Side-chain replacements in a minibinder against a Clostridium helix-turn-helix regulator

The target is a helix-turn-helix transcriptional regulator from Clostridium.

Target sequence: MESKWINAGNRLREIRNETNLSVFKVAKKVHISGNYLSMLERGINCPSDAVLFNLAEFYNVDPSELFKLYNKVTPPTNEQLKNMPSLKGLITQLSIDPKLTPEEKDKFATQLYEIANNLFNKE

Starting binder sequence: SGQYRAEKAEADALAAEFRALLDGLHGVIASGDVDKSRAMVRDLNRLIGKVQKFRRQGLAPDLRQYARPLHSGAKVLRSILRIRLARD

Backbone model:
Amino acid sequence: MESKWINAGNRLREIRNETNLSVFKVAKKVHISGNYLSMLERGINCPSDAVLFNLAEFYNVDPSELFKLYNKVTPPTNEQLKNMPSLKGLITQLSIDPKLTPEEKDKFATQLYEIANNLFNKE
Amino acid sequence: SGQYRAEKAEADALAAEFRALLDGLHGVIASGDVDKSRAMVRDLNRLIGKVQKFRRQGLAPDLRQYARPLHSGAKVLRSILRIRLARD
């Protein structure tokens, strides 16, 4: 099967190559396995939001650059969410909801973040 | 203009309806009350229809940009409830 995230993976590899660090060194710093980071760079997996934030922090890049590669909306900050307390409460409630699968929790969180971004990022 | 003021007032009313449903949703989920969940699905269906009708107008660009996330947001809230109801 063709790698779904090949463009995103290529970009991650390019960023790592600019650091001159090995896959294993970077993976250790962001608390994932070297094999998992290698799979990300080959475009095989879509990383969690936490992994994307950790990579962005380690590489000192804007998190939105990485989220955009995976067609994900960057989650709003706590500061942005303070203007939408009902949305923050809902996202928190869904994160612990026993009737939702982890995949559904991630999907709904992404969709709710899109609503928040459309309300905060008015042009 | 009078048309813009009327359209803005309608957009504000739809947004207020959305925010009321959003404000109540986490409590409905936490209660586990199936009847309240079904009632909120009906309210969301009604809101979705109102927003669809509103969007069919030749809206000013700022109102069109505002109406789109109301429609998609209401559908997300409805999806959350429908999945949970299917598993009750």

All structures and binding effects described here are computed predictions, and none is an experimental measurement.

Round 1 makes the replacement Asp23→Thr in helix 1 of the binder, and it is predicted to be neutral. Both side chains hydrogen-bond to the target's Ser86, which suggests that this contact does not need a negative charge. The starting design remains the reference, meaning the best design so far, on which each round is built and against which it is judged.

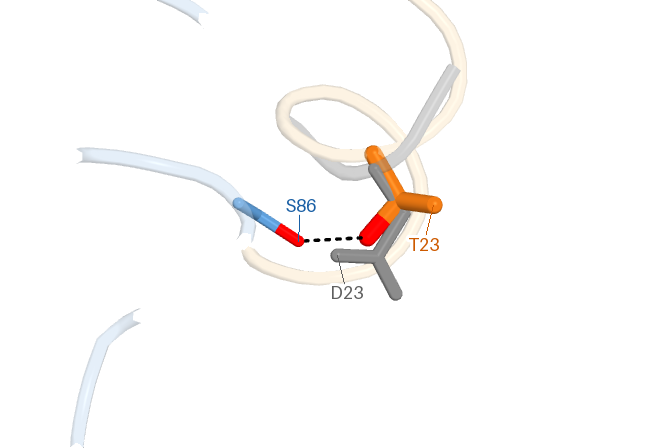
Asp23→Thr beside target Ser86, with the old side chain in gray, the new one in orange and the target in blue. The close-ups each come from a single predicted structure, whose polar contacts are dashed; only those that persist from model to model count as bonds in the text.

Round 2 tries Ile83→Met in helix 3, and computed binding goes down. Methionine lies against target Glu104 and Phe108 just as isoleucine does, and binder Arg87 even gains contact with target Lys99, so the contacts do not explain the drop. Ile83 stays.

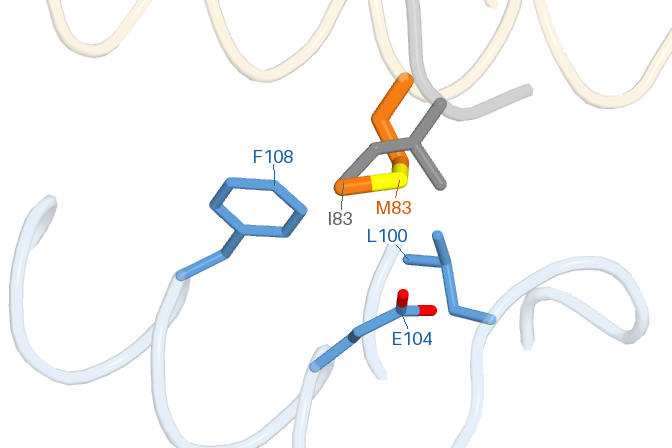
Ile83→Met with target Leu100, Glu104 and Phe108.

In round 3, Asp88→Arg at the binder's tail leaves computed binding about level. The salt bridge to target Lys99 gives way to a glancing contact, and binder Ile83 loses touch with target Glu104. Neither interaction seems to count for much, but with no gain the reference keeps Asp88.

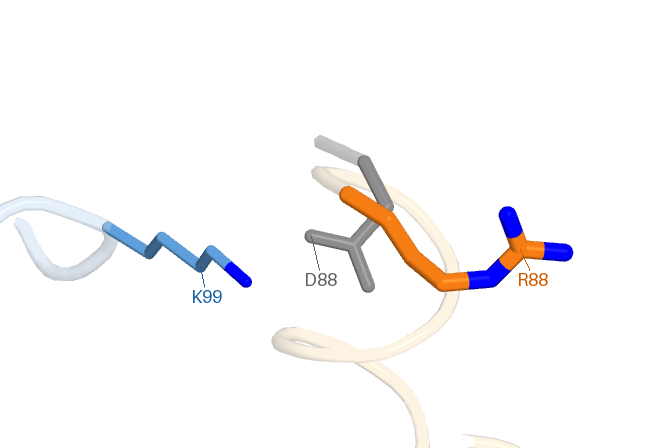
Asp88→Arg next to target Lys99.

With Leu22→Gly in helix 1, the round 4 variant is predicted to bind more weakly. Leucine only grazes target Ser86, Leu87 and Leu90, and glycine retains just the faint contact with Ser86. Glycine probably leaves the target's leucines less covered, and it may also destabilize the binder's helix.

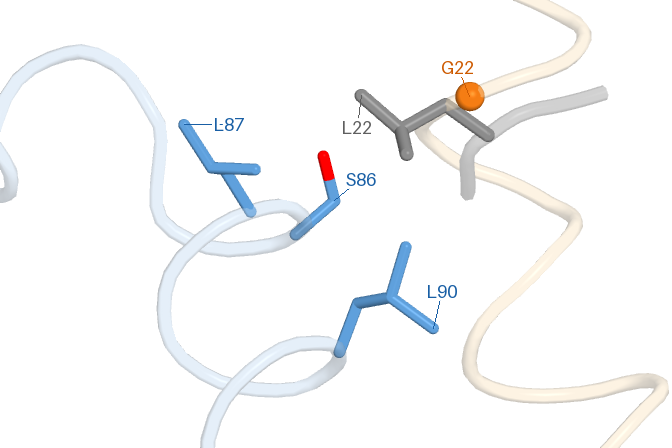
Leu22→Gly facing target Ser86, Leu87 and Leu90.

Round 5 reverses a charge in helix 3 with Arg84→Glu, which is predicted to be deleterious. Arginine forms a salt bridge with target Asp97 while sitting near the positive Lys99. Glutamate does the opposite, pairing with Lys99 and crowding the negative Asp97. The trade looks even, so the result suggests that Asp97 is the more valuable partner. Binder Ile83 also loses target Glu104, though that carries no evident cost in round 3.

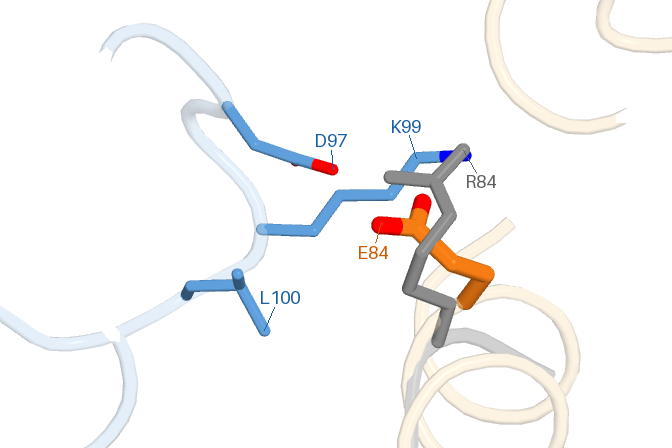
Arg84→Glu among target Asp97, Lys99 and Leu100.

Val76→Leu, in helix 3, makes little difference to the prediction in round 6. Valine rests on target Gln111 and Ile115, and leucine extends to Phe108 and Leu112 as well. Meanwhile binder Ser79 loses its contact with target Phe108, so gains and losses may cancel. Val76 is retained.

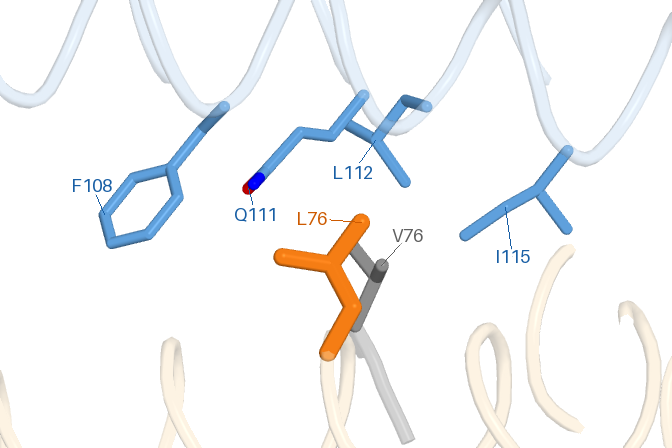
Val76→Leu against target Phe108, Gln111, Leu112 and Ile115.

Round 7 combines Ala30→Gln in helix 1 with Ile80→Leu and Arg84→Gln in helix 3, and comes out far behind in the prediction. In the reference, Ala30 brushes target Gln93, Ile80 sits against target Leu94 and Phe108, and Arg84 pairs with target Asp97. The variant cannot be placed reliably on the target, so its contacts are unknown. Losing the salt bridge while reshaping a hydrophobic contact is a plausible cause, but no single replacement can be blamed.

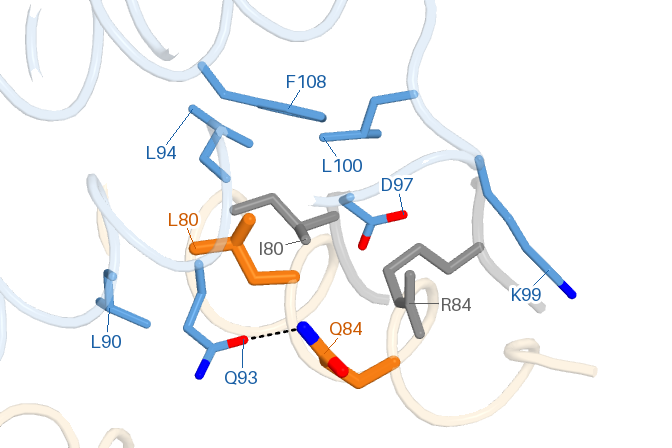
Ile80→Leu and Arg84→Gln with target Leu90, Gln93, Leu94, Asp97, Lys99, Leu100 and Phe108.

Round 8 shortens a helix 3 side chain with Leu77→Val, and computed binding goes down. Leucine just reaches target Leu90 and Leu112, whereas valine makes no lasting contact with the target, and binder Ile83 again slips off target Glu104. The shorter reach may matter, as may valine's poorer fit to a helix.

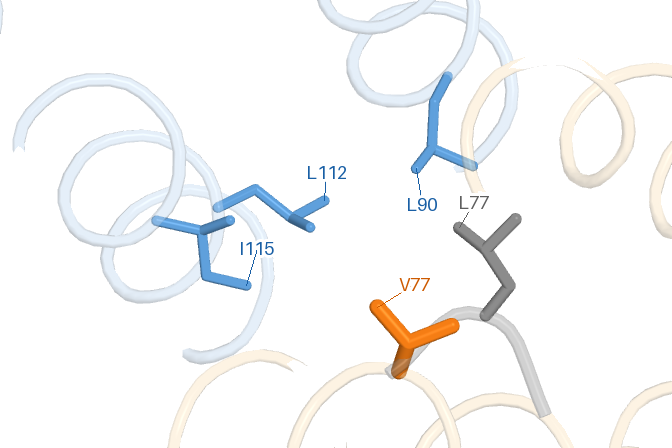
Leu77→Val near target Leu90, Leu112 and Ile115.

Round 9 puts Pro69→Arg into helix 3, and the variant is predicted to bind more tightly. Proline touches only target Asn118, while arginine lies along both Asn118 and Leu119, although its charge comes near target Lys122. The wider contact may outweigh that repulsion, and removing a proline may also steady the helix. This variant becomes the reference.

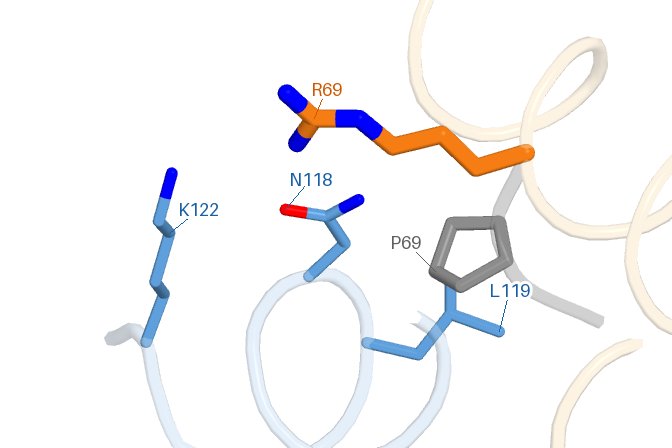
Pro69→Arg alongside target Asn118, Leu119 and Lys122.

In round 10, Val76→Phe comes out behind in the prediction. The ring adds target Phe108 and Leu112 to valine's contacts, and binder Ser79 loses Phe108. Binder His26 also moves its hydrogen bond from target Gln93 to the backbone of Gly89. Leucine reaches the same target residues without penalty, so the bulk or rigidity of the ring is the likelier problem.

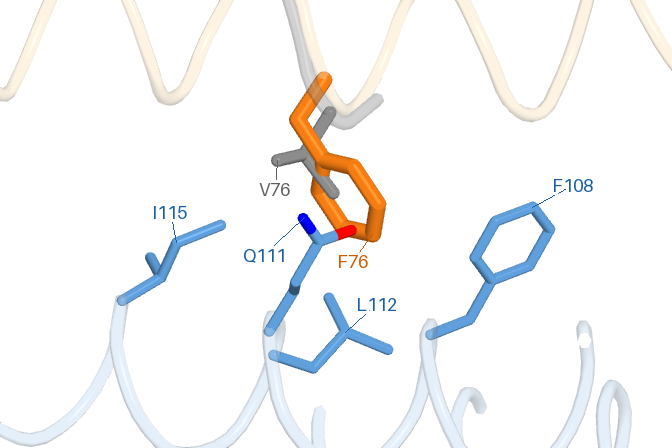
Val76→Phe against target Phe108, Gln111, Leu112 and Ile115.

Round 11 tries Leu22→Trp, and computed binding goes up. In the current reference, leucine's only firm contact is target Phe120. Tryptophan keeps it, spreads across target Leu87, Leu90, Leu112, Ile115 and Ala116, and hydrogen-bonds to Ser86. Binder Ile80 also gains target Leu112. The indole appears to fill a hydrophobic hollow that leucine leaves partly empty, which fits the loss predicted for glycine. Trp22 joins Arg69 in the reference.

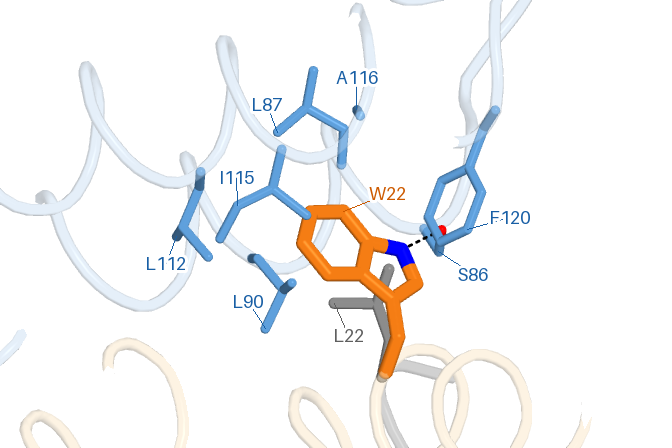
Leu22→Trp amid target Ser86, Leu87, Leu90, Leu112, Ile115, Ala116 and Phe120.

Round 12 makes Trp22→Phe, His26→Asp and Arg69→Gln together, and the set is predicted to be neutral. Phenylalanine covers most of tryptophan's patch but gives up target Ala116 and the hydrogen bond to Ser86. Aspartate, in helix 1, keeps target Gly89 and Leu90 but loses Gln93, and glutamine touches target Asn118 and Leu119 as arginine does. Another aromatic at 22 and an uncharged residue at 69 thus seem tolerable, although opposing effects could be hidden in the combination. The reference is unchanged.

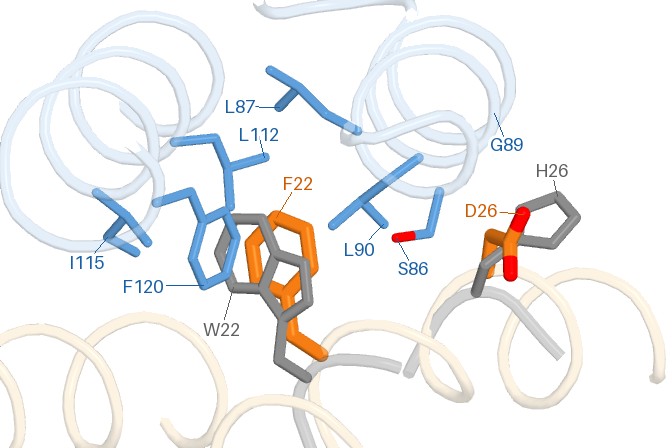
Trp22→Phe and His26→Asp with target Ser86, Leu87, Gly89, Leu90, Leu112, Ile115 and Phe120.

With Leu70→Met, Val76→Asn and Arg84→Lys, all in helix 3, the round 13 variant is predicted to bind more weakly. Methionine preserves the contact with target Leu119. Lysine keeps the salt bridge to target Asp97 and shifts its packing from Asp97 and Lys99 to Leu94 and Leu100. Asparagine holds target Gln111 but loses Ile115, and binder Trp22 loses its hydrogen bond to target Ser86. A polar amide at a partly hydrophobic site is a reasonable suspect, but it is not tested alone.

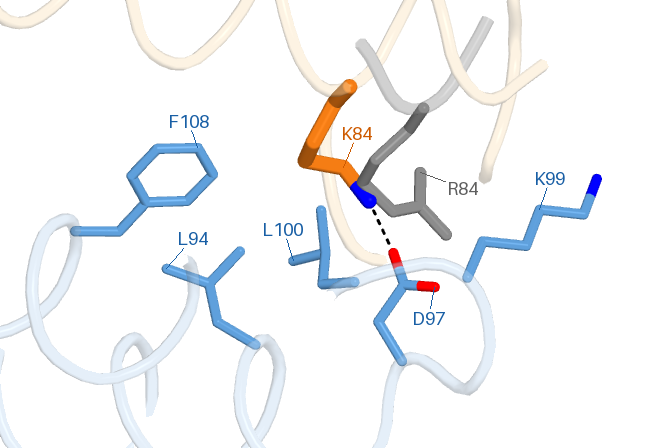
Arg84→Lys among target Leu94, Asp97, Lys99, Leu100 and Phe108.

Round 14 joins Phe18→Met and His26→Ile in helix 1 with Gly73→Val in helix 3, and computed binding goes down sharply. Phenylalanine nestles against target Ile115, Leu119 and Phe120, none of which methionine holds. Isoleucine keeps histidine's neighbors. The new valine presses on target Ile115, which glycine hardly reaches, while binder Trp22 and Val76 both lose that residue. Val76 picks up target Leu112, and the Trp22 hydrogen bond moves to the backbone of target Ser86. The hydrophobic center seems to be rearranged, whether by the missing ring, the added bulk at 73 or the combination.

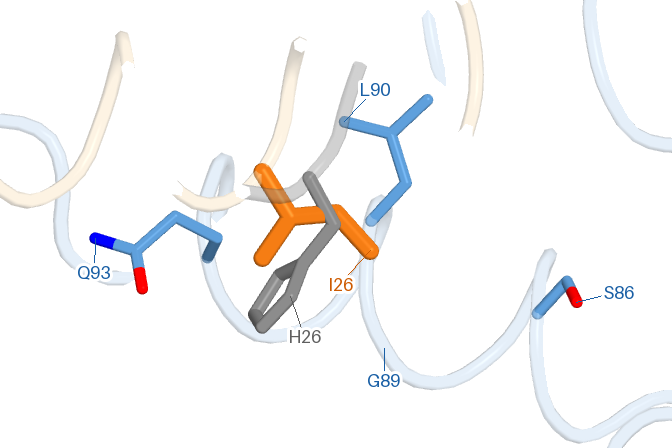
His26→Ile beside target Ser86, Gly89, Leu90 and Gln93.

Val76→Tyr, in round 15, is predicted to be deleterious. Tyrosine keeps target Gln111 and Ile115 and adds Phe108. Elsewhere, binder Ala30 meets target Gln93, and binder Arg87 takes over from Arg84 in packing against target Lys99. Together with phenylalanine, this suggests that an aromatic ring suits position 76 poorly even when it touches more of the target.

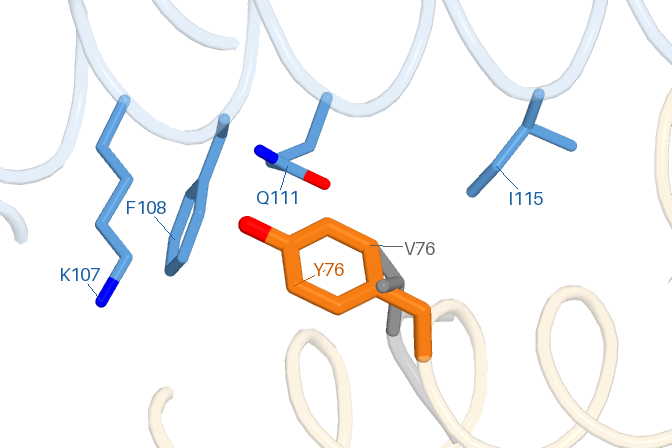
Val76→Tyr with target Lys107, Phe108, Gln111 and Ile115.

Round 16 brings together Leu25→Ile and His26→Gln in helix 1 with Leu70→Ile in helix 3, and comes out ahead in the prediction. Like the leucines they replace, Ile25 touches target Leu90 and Ile70 touches target Leu119. Glutamine keeps histidine's contacts with target Gly89, Leu90 and Gln93 and adds a hydrogen bond to the Gly89 backbone. That bond may help, as may the shape of the isoleucines, but their effects cannot be separated. All three replacements enter the reference.

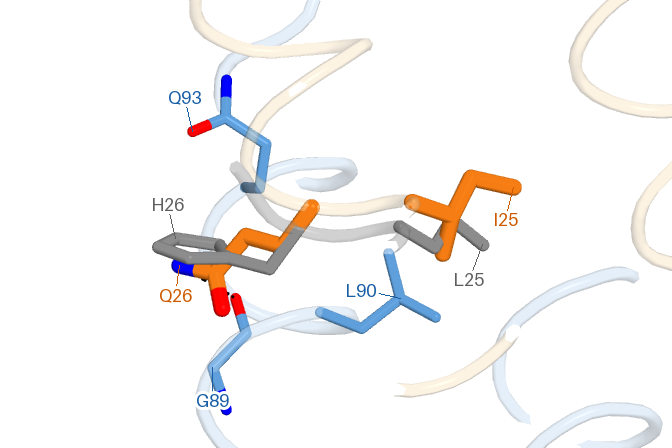
His26→Gln and Leu25→Ile facing target Gly89, Leu90 and Gln93.

The best design overall carries Leu22→Trp, Leu25→Ile, His26→Gln, Pro69→Arg and Leu70→Ile. It comes out far ahead of the start in the prediction, and its interface is modelled with confidence.

Final binder sequence: SGQYRAEKAEADALAAEFRALWDGIQGVIASGDVDKSRAMVRDLNRLIGKVQKFRRQGLAPDLRQYARRIHSGAKVLRSILRIRLARD

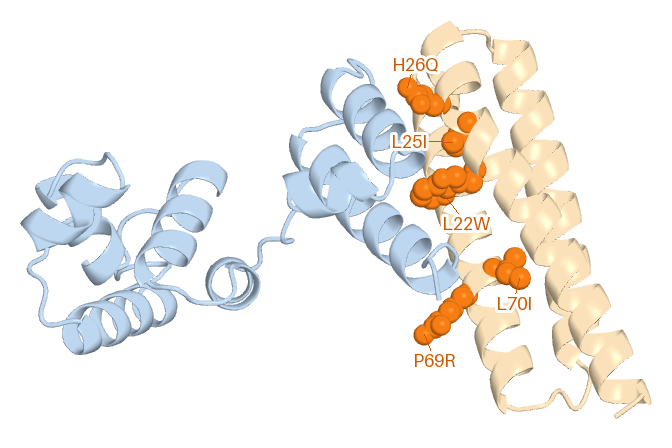
The whole final complex, with the target in pale blue, the binder in pale orange and the side chains that differ from the start as orange spheres.

The predictions favor a binder that covers this target's hydrophobic helical surface with helices 1 and 3. In helix 1, that means a large aromatic at 22, with tryptophan the best supported, reaching target Leu87, Leu112, Ile115, Ala116 and Phe120. Beside it, the best design keeps Phe18 over target Ile115, Leu119 and Phe120. An aliphatic residue at 25 and a hydrogen-bonding glutamine at 26 meet the stretch around target Gly89 and Leu90, though the evidence for 18, 25 and 26 comes from combined replacements.

In helix 3, the predictions favor a long side chain at 69 and an aliphatic one at 70 against target Leu119, and valine or leucine at 76 against target Ile115. The best design also keeps Leu77, isoleucines at 80 and 83 on target Phe108, and arginines at 84 and 87 paired with target Asp97 and Glu104. The replacements disfavored on their own are glycine at 22, phenylalanine or tyrosine at 76, valine at 77, methionine at 83 and glutamate at 84, and proline at 69 is predicted to be a poorer choice than arginine.